Designing an antibody against a Paenibacillus SpoVT-AbrB protein

This site poses a problem of mixed chemistry: acidic and basic side chains lie among nonpolar ones on a surface made largely of strands. A binder must cover the greasy patches while accommodating charges of both signs. The target is a SpoVT-AbrB domain-containing protein from Paenibacillus, possibly just one domain of it, and the binder is an antibody Fv. All structures and binding effects here are predicted, and none has been measured.

Target sequence: MLKELKIAIDKQQQVSVRTKDGEITVGLPKHSTDPERVKIYTPNEVVSVPLNEINHVMRIIGLPVK

Starting design: VH: QVQLVQSGGEVKKPGASVKVSCKASGYNFTIGEVSWVRQAPGQGLEWMGWITPGDGETNYEQKFQGRVTMTTDTSTGTAYMELRSLTSDDTAVYYCARGFLNEENLDLINGLVVWGQGTTVTVSS VL: DIQLTQSPDSLAVSLGERATINCKSSQSLLGKYRKKNALAWYQQKPGQPPKLLIYWASNRASGVPDRFSGSGSGTDFTLTISSLQAEDVAVYYCQQNRGGPYTFGGGTKVDIK

Modelled complex:
């Protein structure tokens, strides 16, 4: 799952991230200044998620069209 | 134009199994989960579980753990729910449903936006 | 598991009057990483699948009339129909999708008085 996140960051692809508590965040992942976290840019906010709390990552390929 | 079209109704005897199909169209099938929800006659909605089509990850409600199997066929864009060891308590309408990602702004609509038409399963001796 | 309790079980309201449905969660539905409550409201008419009305506790889904509004946070949530219409006779469900397993409230039947 972290390999998918790294690929998405490198290719600037949107992701759907589910944390262990079941919360879902959809957005553009970027590196954080904290190496144990990832920043996910949503339309309304930047969400900081601990890497060790990520349960599932799915890359959303072909989205978005600008 | 996102649609979920389910297989037809079925009549089963106790102890049998049923497998309901849910064909998706109008979106990338591998995005998001497909949830299964059932409703017994005169009763409320009961969430059964979800499956993530991209990698086949499942999450089943504890009541159905061991009796339910959810699968996908990404080549056809179809989700399946199989329920085994049926009893009369499993008589219900079974729905597939999913959330929706607004593709214009990538805003997650955190709710079941698209529903299949329902599949009536009747379990009788 | 997160349990949802709806009240009342049934409600009779005169045409044009306000209908109020409550949903109480056994745990907070506020996201740990997002500032949103993961609660949805559905309308279901006989013989039809449910229809999403409200998501994120207060966001109206596309095509839903303005008379439907959602409010609340944490554990206490409300669906309000500001001026009941004949076509609003239905059963209404809340649902949490904060954490799996997702769960529904028991439903509230709304009728015209």
């Amino acid at each position: 799952m972290l390999k998918e996140l790294k690929i998405a960051i490198d290719k600037q692809q949107q992701v759907s991230v589910r944390t262990k508590d079941g919360e879902i965040t959809v957005g553009l992942p970027k590196h954080s200044t904290d190496p144990e976290r990832v920043k996910i840019y949503t339309p309304n906010e930047v969400v900081s998620v601990p890497l060790n709390e990520i349960n599932h990552v799915m890359r959303i390929i072909g989205l978005p069209v600008k | 134009q996102v649609q979920l079209v389910q297989s037809g109704g079925e009549v089963k005897k106790p102890g049998a199994s049923v497998k309901v199909s849910c064909k998706a169209s109008g979106y990338n099938f591998t995005i998001g989960e497909v949830s299964w929800v059932r409703q017994a006659p005169g009763q409320g909605l009961e969430w059964m579980g979800w499956i993530t089509p991209g990698d086949g990850e499942t999450n089943y409600e504890q009541k159905f753990q061991g009796r339910v199997t959810m699968t996908t066929d990404t080549s056809t864009g179809t989700a399946y729910m199989e329920l085994r060891s049926l009893t009369s308590d499993d008589t219900a309408v079974y729905y597939c449903a999913r959330g929706f990602l607004n593709e214009e702004n990538l805003d997650l609509i955190n709710g079941l936006v698209v529903w299949g038409q329902g599949t009536t399963v009747t379990v009788s001796s | 598991d997160i349990q949802l309790t709806q009240s009342p079980d049934s409600l009779a309201v005169s045409l044009g009057e306000r209908a109020t449905i409550n949903c109480k969660s056994s745990q907070s539905l506020l996201g740990k990483y997002r500032k949103k409550n993961a609660l949805a409201w559905y309308q279901q008419k006989p013989g039809q699948p449910p229809k999403l009305l409200i998501y994120w506790a207060s966001n109206r889904a596309s095509g839903v009339p303005d008379r439907f509004s959602g409010s609340g946070s944490g554990t206490d949530f409300t669906l309000t129909i500001s001026s009941l219409q004949a076509e609003d006779v239905a059963v209404y469900y809340c649902q949490q999708n904060r954490g799996g397993p997702y769960t529904f409230g028991g439903g509230t039947k709304v009728d015209i008085k």

H: and L: mark the antibody's heavy and light chains, each numbered sequentially, and unprefixed residues belong to the target. Each variant is built on and compared with the baseline, the best design so far.

Q: What does L:Tyr33→Trp do in CDR-L1?

A: It is predicted to be neutral. Both rings lie against Thr19, Glu23 and Pro50, and the backbone hydrogen bond to Glu23 survives. The larger indole also reaches Glu53, but H:Leu108 loses Ile24. The starting design remains the baseline.

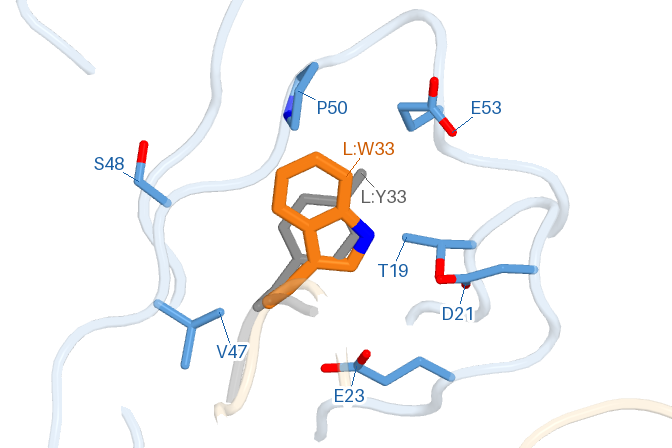
L:Tyr33→Trp near Thr19, Glu23, Pro50 and Glu53, with the old side chain gray, the new one orange and target residues blue. Here and below, any dashes link polar atoms that lie close in one sampled model; the text follows the consensus of the predictions, so the two can differ.

Q: How does H:Thr30→Ile/L:Tyr33→Arg/L:Lys36→Asp fare?

A: Computed binding goes down sharply, and the variant is dropped. Previously H:Thr30 grazed Met58, L:Tyr33 covered Thr19, Glu23 and Pro50, and L:Lys36 had no stable partner. The new complex cannot be placed reliably. Losing a ring and adding an acid near an acidic surface are plausible causes, but neither is isolated.

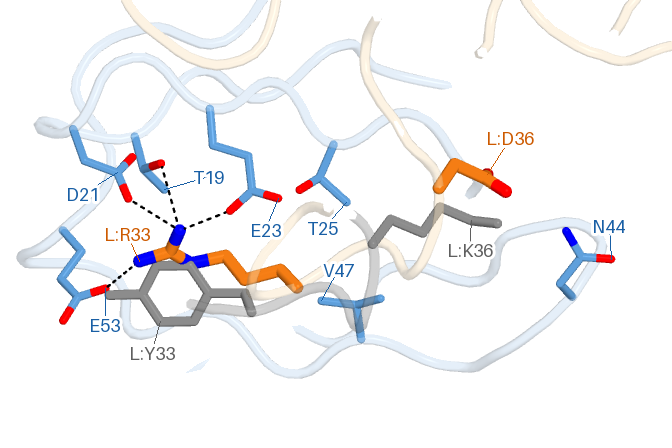
L:Tyr33→Arg/L:Lys36→Asp with Thr19, Glu23, Asn44 and Val47.

Q: What about L:Tyr102→His in CDR-L3?

A: The prediction hardly moves, so tyrosine stays. It only brushes Gly22 and Ile24, and the smaller histidine makes no lasting contact, suggesting there was little to lose.

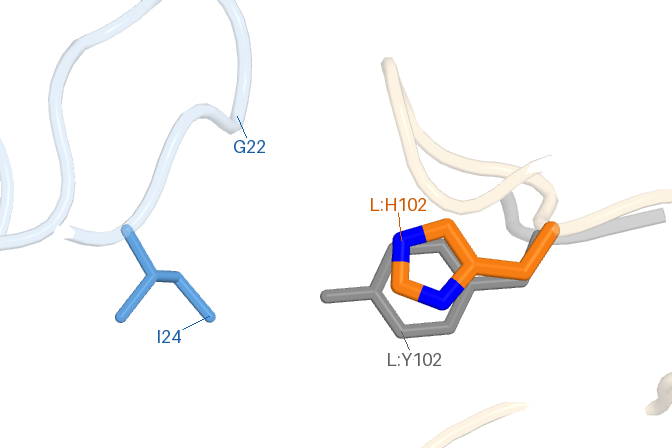
L:Tyr102→His beside Gly22 and Ile24.

Q: What follows from L:Gly31→Phe in CDR-L1?

A: Computed binding holds level, and the baseline stands. Glycine skims Glu23, whereas phenylalanine rests against Glu23 and Ile24. H:Asp107 gains Pro43, but the H:Glu33 salt bridge to Arg18 and the H:Glu103 contact with Leu63 disappear, perhaps cancelling the gains.

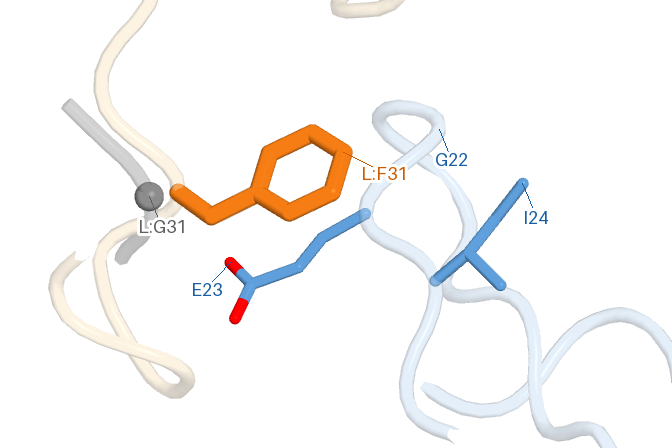
L:Gly31→Phe with Gly22, Glu23 and Ile24.

Q: How does H:Glu57→Gly in CDR-H2 compare?

A: It ties with the baseline in silico and is not kept. Removing the side chain ends its contact with His56, and L:Arg34 leaves Thr25. Neither contact seems essential here.

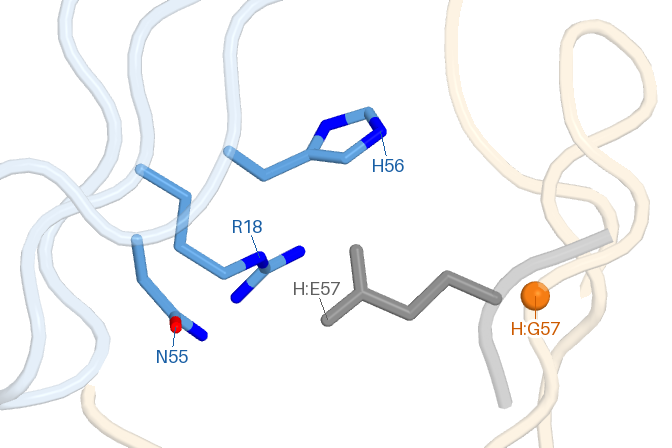
H:Glu57→Gly with Arg18, Asn55 and His56.

Q: What is the effect of H:Asn28→Tyr in CDR-H1?

A: It comes out ahead in the prediction and becomes the baseline. Asparagine grazes Ile61 and tyrosine only grazes Gly62, so local contacts do not explain the gain. In CDR-H3, H:Asn105 and H:Asp107 settle against Pro43, while H:Leu101 leaves Val26 and H:Glu103 leaves Leu63.

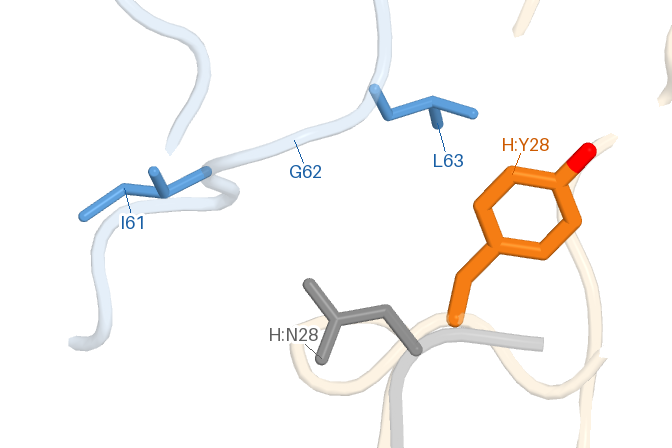
H:Asn28→Tyr near Ile61, Gly62 and Leu63.

Q: What does H:Asp107→Glu do in CDR-H3?

A: Computed binding goes down, so aspartate stays. It sits against Pro43, which the longer glutamate hardly reaches, and H:Asn105 loses Pro43 too. New contacts elsewhere with Pro64, Leu63 and Glu23 apparently do not compensate.

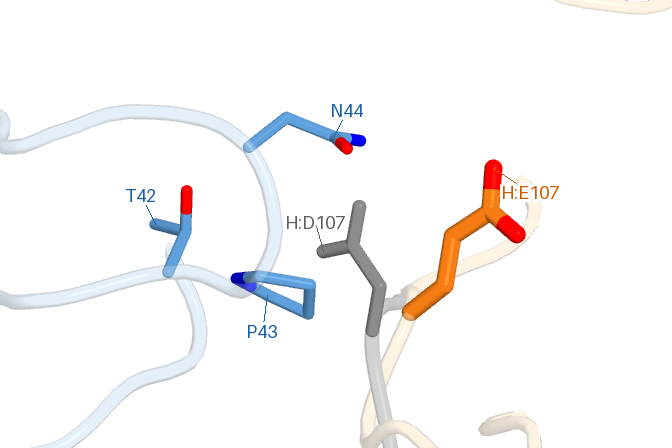
H:Asp107→Glu beside Thr42, Pro43 and Asn44.

Q: How does H:Thr52→Asp fare in CDR-H2?

A: It underperforms in silico and is set aside. Threonine contacts His56 and Met58. Aspartate hydrogen-bonds to His56 but gives up Met58, and H:Glu57 loses a salt bridge it makes with Arg18 in this baseline. With H:Glu33, H:Asp55 and H:Glu57 present, another acid may crowd the area with negative charge.

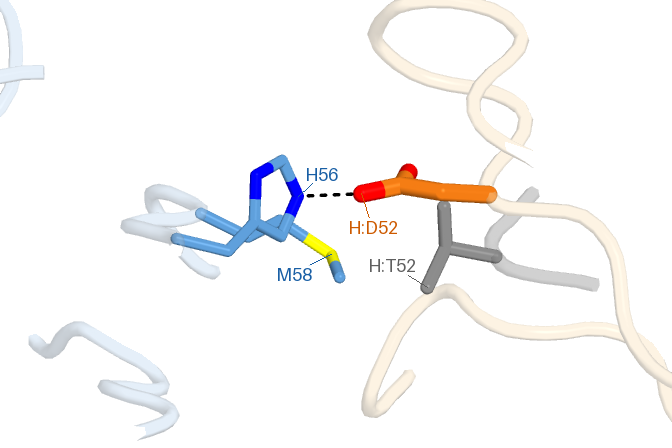
H:Thr52→Asp with His56 and Met58.

Q: And L:Arg98→Phe in CDR-L3?

A: The calculation disfavors it, and arginine is retained. Its salt bridge to Asp21 gives way to simple contact with a ring that cannot balance the charge, a likely cost. The H:Glu57 bridge to Arg18 also goes, although L:Tyr102 gains a hydrogen bond to Arg18.

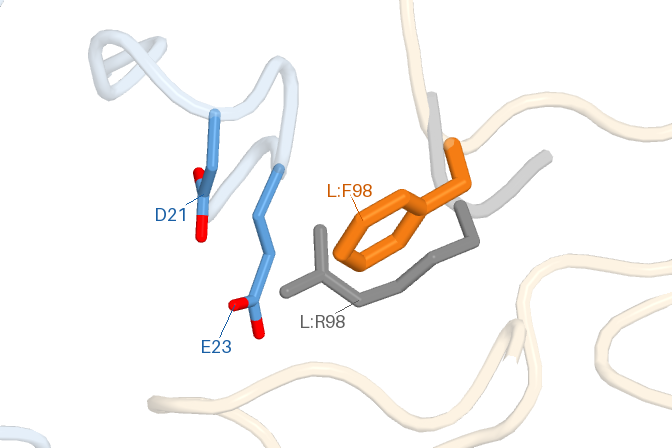
L:Arg98→Phe with Asp21 and Glu23.

Q: What comes of L:Tyr102→Arg?

A: It is predicted to be neutral, leaving the baseline as it is. Arginine trades light contact with Gly22 and Ile24 for a hydrogen bond to the Gly22 backbone, and H:Leu101 regains Val26. An exposed hydrogen bond may gain little because it replaces one to water.

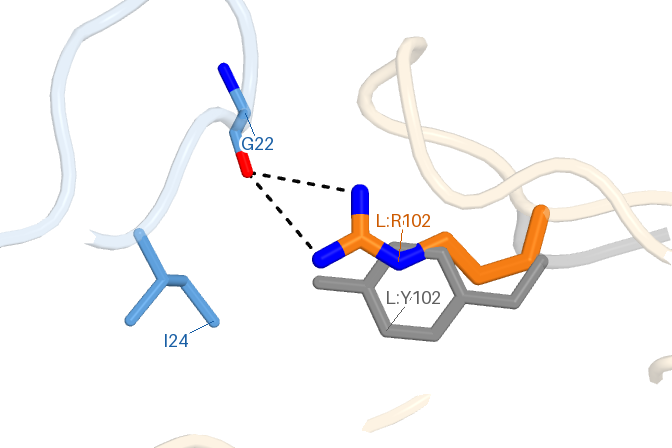
L:Tyr102→Arg beside Gly22 and Ile24.

Q: How does H:Thr30→Leu/H:Gly54→Ala/L:Gly99→Ser compare?

A: The trio comes out behind in the prediction and is dropped. Threonine skims the stretch from Met58 to Ile61, leucine only Met58. Alanine adds a Met58 contact, serine hydrogen-bonds to the Asp21 backbone, and L:Arg34 loses Thr25. Replacing two glycines could strain the loops, but no single substitution can be blamed.

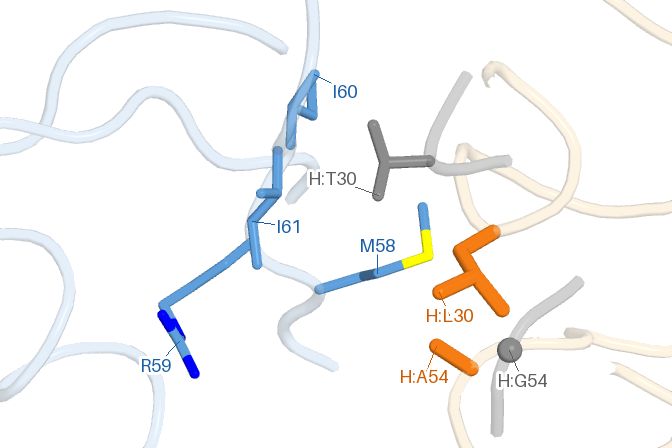
H:Thr30→Leu/H:Gly54→Ala along Met58, Arg59, Ile60 and Ile61.

Q: What does H:Glu33→Thr/L:Gly100→Asn/L:Tyr102→Arg do?

A: Computed binding goes up, and all three enter the baseline. H:Glu33 by now only brushes Arg18 and Ile24, and threonine brushes just Arg18. Asparagine approaches Asp21 and Gly22, where glycine had no stable contact, and arginine again bonds to the Gly22 backbone. H:Trp50 gains Ile24, and L:Arg98 forms a salt bridge with Glu23. Since L:Tyr102→Arg alone was neutral, the gain probably needs at least one of its companions.

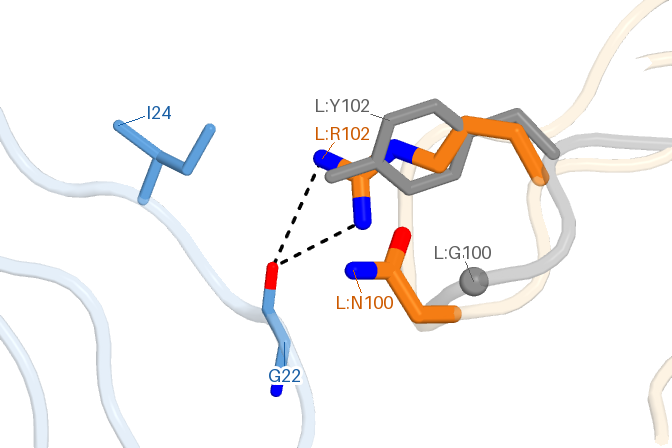
L:Gly100→Asn/L:Tyr102→Arg with Gly22 and Ile24.

Q: How does H:Asp107→Glu fare on this baseline?

A: It is predicted to be deleterious and is not adopted. Glutamate keeps the Pro43 contact and adds a hydrogen bond to Asn44, but L:Arg34 loses Thr42 and L:Arg98 loses its Glu23 bridge. Those losses may outweigh the local gain.

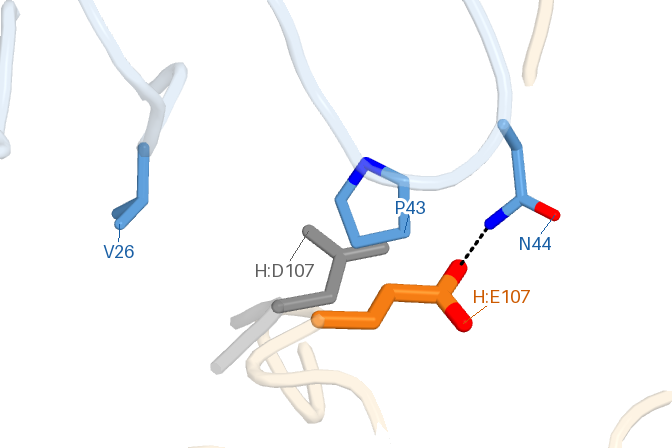
H:Asp107→Glu with Val26, Pro43 and Asn44.

Q: How does H:Thr52→Asp fare on this baseline?

A: It outperforms in silico and is carried forward. The pose shifts, and the position exchanges His56 and Met58 for a salt bridge with Arg18. H:Asp55 also pairs with Arg18 and H:Glu57 lies against it, at the expense of their respective hydrogen bond and contact with His56. H:Thr30 gains Met58, while H:Trp50 releases Ile24. Removing H:Glu33 may have made room for this charge, though the two light-chain substitutions could also explain the reversal.

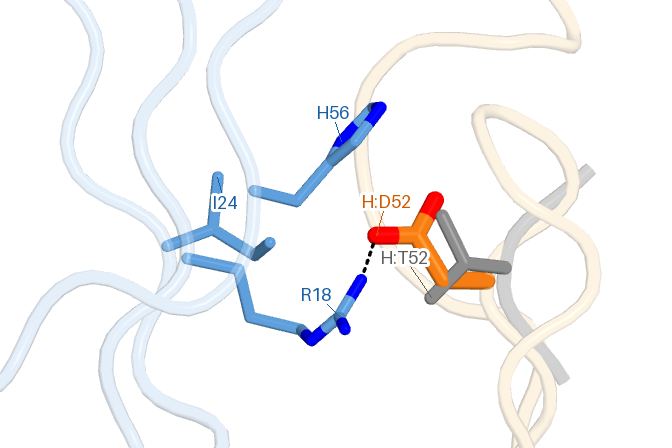
H:Thr52→Asp with Arg18, Ile24 and His56, the old binder laid onto the new pose.

Q: What does H:Asp107→Glu do in the shifted pose?

A: Computed binding is essentially unchanged, so aspartate remains. Both acids contact Pro43 and hydrogen-bond to Asn44, while H:Asn110 loses its bond to the Ile24 backbone. The extra methylene appears to offer nothing.

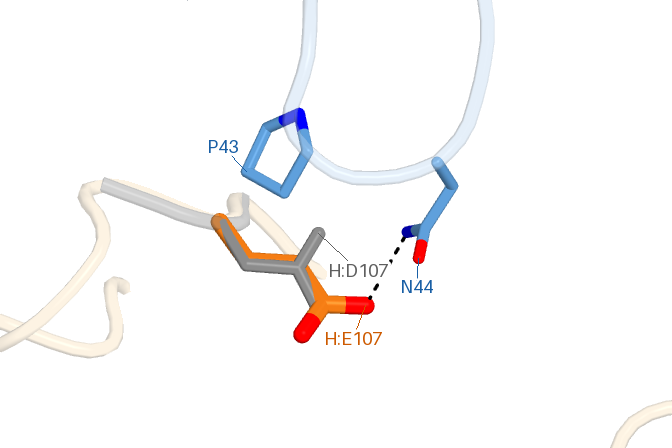
H:Asp107→Glu beside Pro43 and Asn44.

Q: What about L:Gly31→Ser?

A: The calculation shows no preference, and glycine stays. Serine hydrogen-bonds to Glu23 where glycine has no persistent contact. As with phenylalanine, an added contact here brings no predicted advantage.

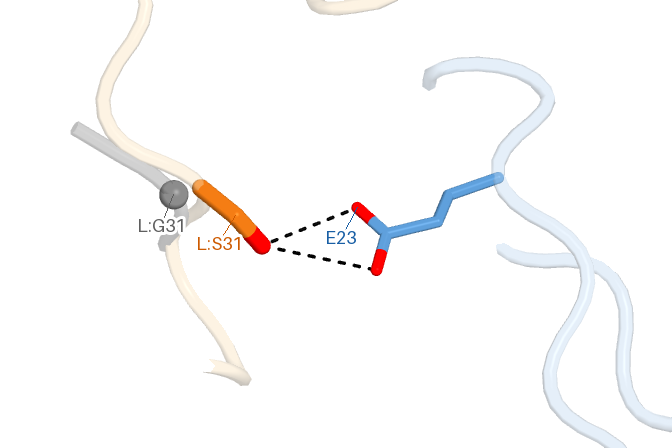
L:Gly31→Ser beside Glu23.

Q: What is the effect of H:Asp52→Glu?

A: It is disfavored by the calculation, and aspartate is kept. Glutamate abandons the Arg18 salt bridge and lies against His56. The pose shifts, H:Asp55 and H:Glu57 turn from Arg18 back to His56, and H:Trp50 regains Ile24 as H:Thr30 loses Met58. The charge is identical, so side-chain length probably matters.

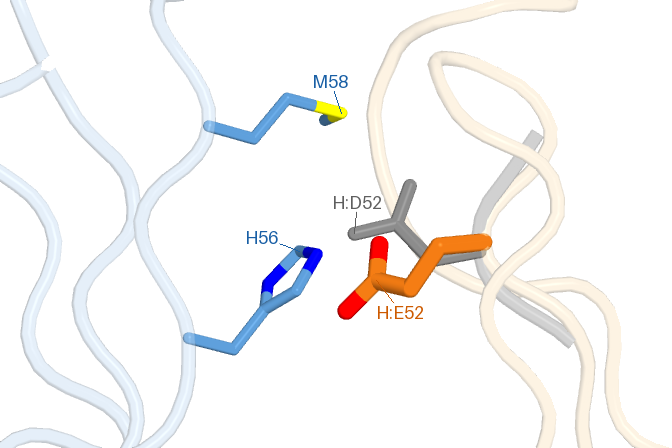
H:Asp52→Glu with His56 and Met58, the old binder laid onto the new pose.

The best design carries H:Asn28→Tyr/H:Glu33→Thr/H:Thr52→Asp/L:Gly100→Asn/L:Tyr102→Arg. It far outperforms the start in silico, and its interface is predicted with confidence.

Final design: VH: QVQLVQSGGEVKKPGASVKVSCKASGYYFTIGTVSWVRQAPGQGLEWMGWIDPGDGETNYEQKFQGRVTMTTDTSTGTAYMELRSLTSDDTAVYYCARGFLNEENLDLINGLVVWGQGTTVTVSS VL: DIQLTQSPDSLAVSLGERATINCKSSQSLLGKYRKKNALAWYQQKPGQPPKLLIYWASNRASGVPDRFSGSGSGTDFTLTISSLQAEDVAVYYCQQNRGNPRTFGGGTKVDIK

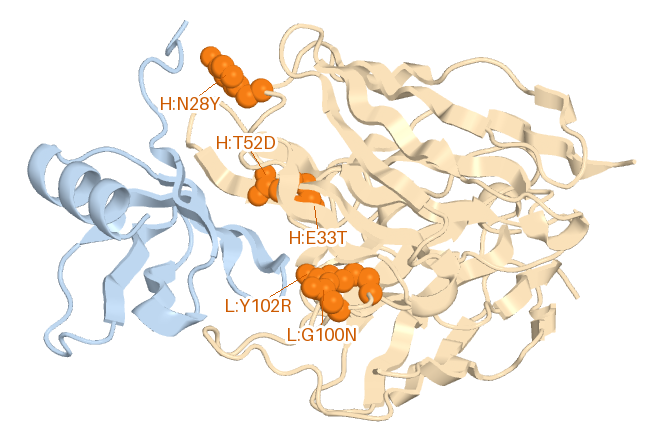
The final complex, with the target pale blue, the binder pale orange and side chains that differ from the start as orange spheres.

The predictions favor a binder that answers each charged patch separately. Arg18 takes short acids at H:Asp52 and H:Asp55, flanked by H:Trp50 and H:Glu57, in a design with threonine at H:33. The acidic side takes bases: L:Arg34 pairs with Glu23 and Glu45, L:Lys36 with Glu45, and L:Lys32 with Glu53. L:Asn100 and L:Arg102 hydrogen-bond to the Asp21 backbone.

Nonpolar surface is covered by an aromatic ring at L:33 over Thr19, Val49 and Pro50, by H:Leu108 over Ile24 and Val26, and by H:Ile31 over Ile60. H:Tyr28 ends up against Leu63 and Pro64, while H:Asn105 and H:Asp107 hold the Pro43 loop. Several of these positions were never varied alone, so their roles rest on modelled contacts.

The calculations argue against lengthening the acid at H:52, introducing it while H:Glu33 and the original CDR-L3 remain, or replacing L:Arg98 with phenylalanine. Glutamate at H:107 is neutral at best, and extra contacts at L:31 earn no predicted benefit.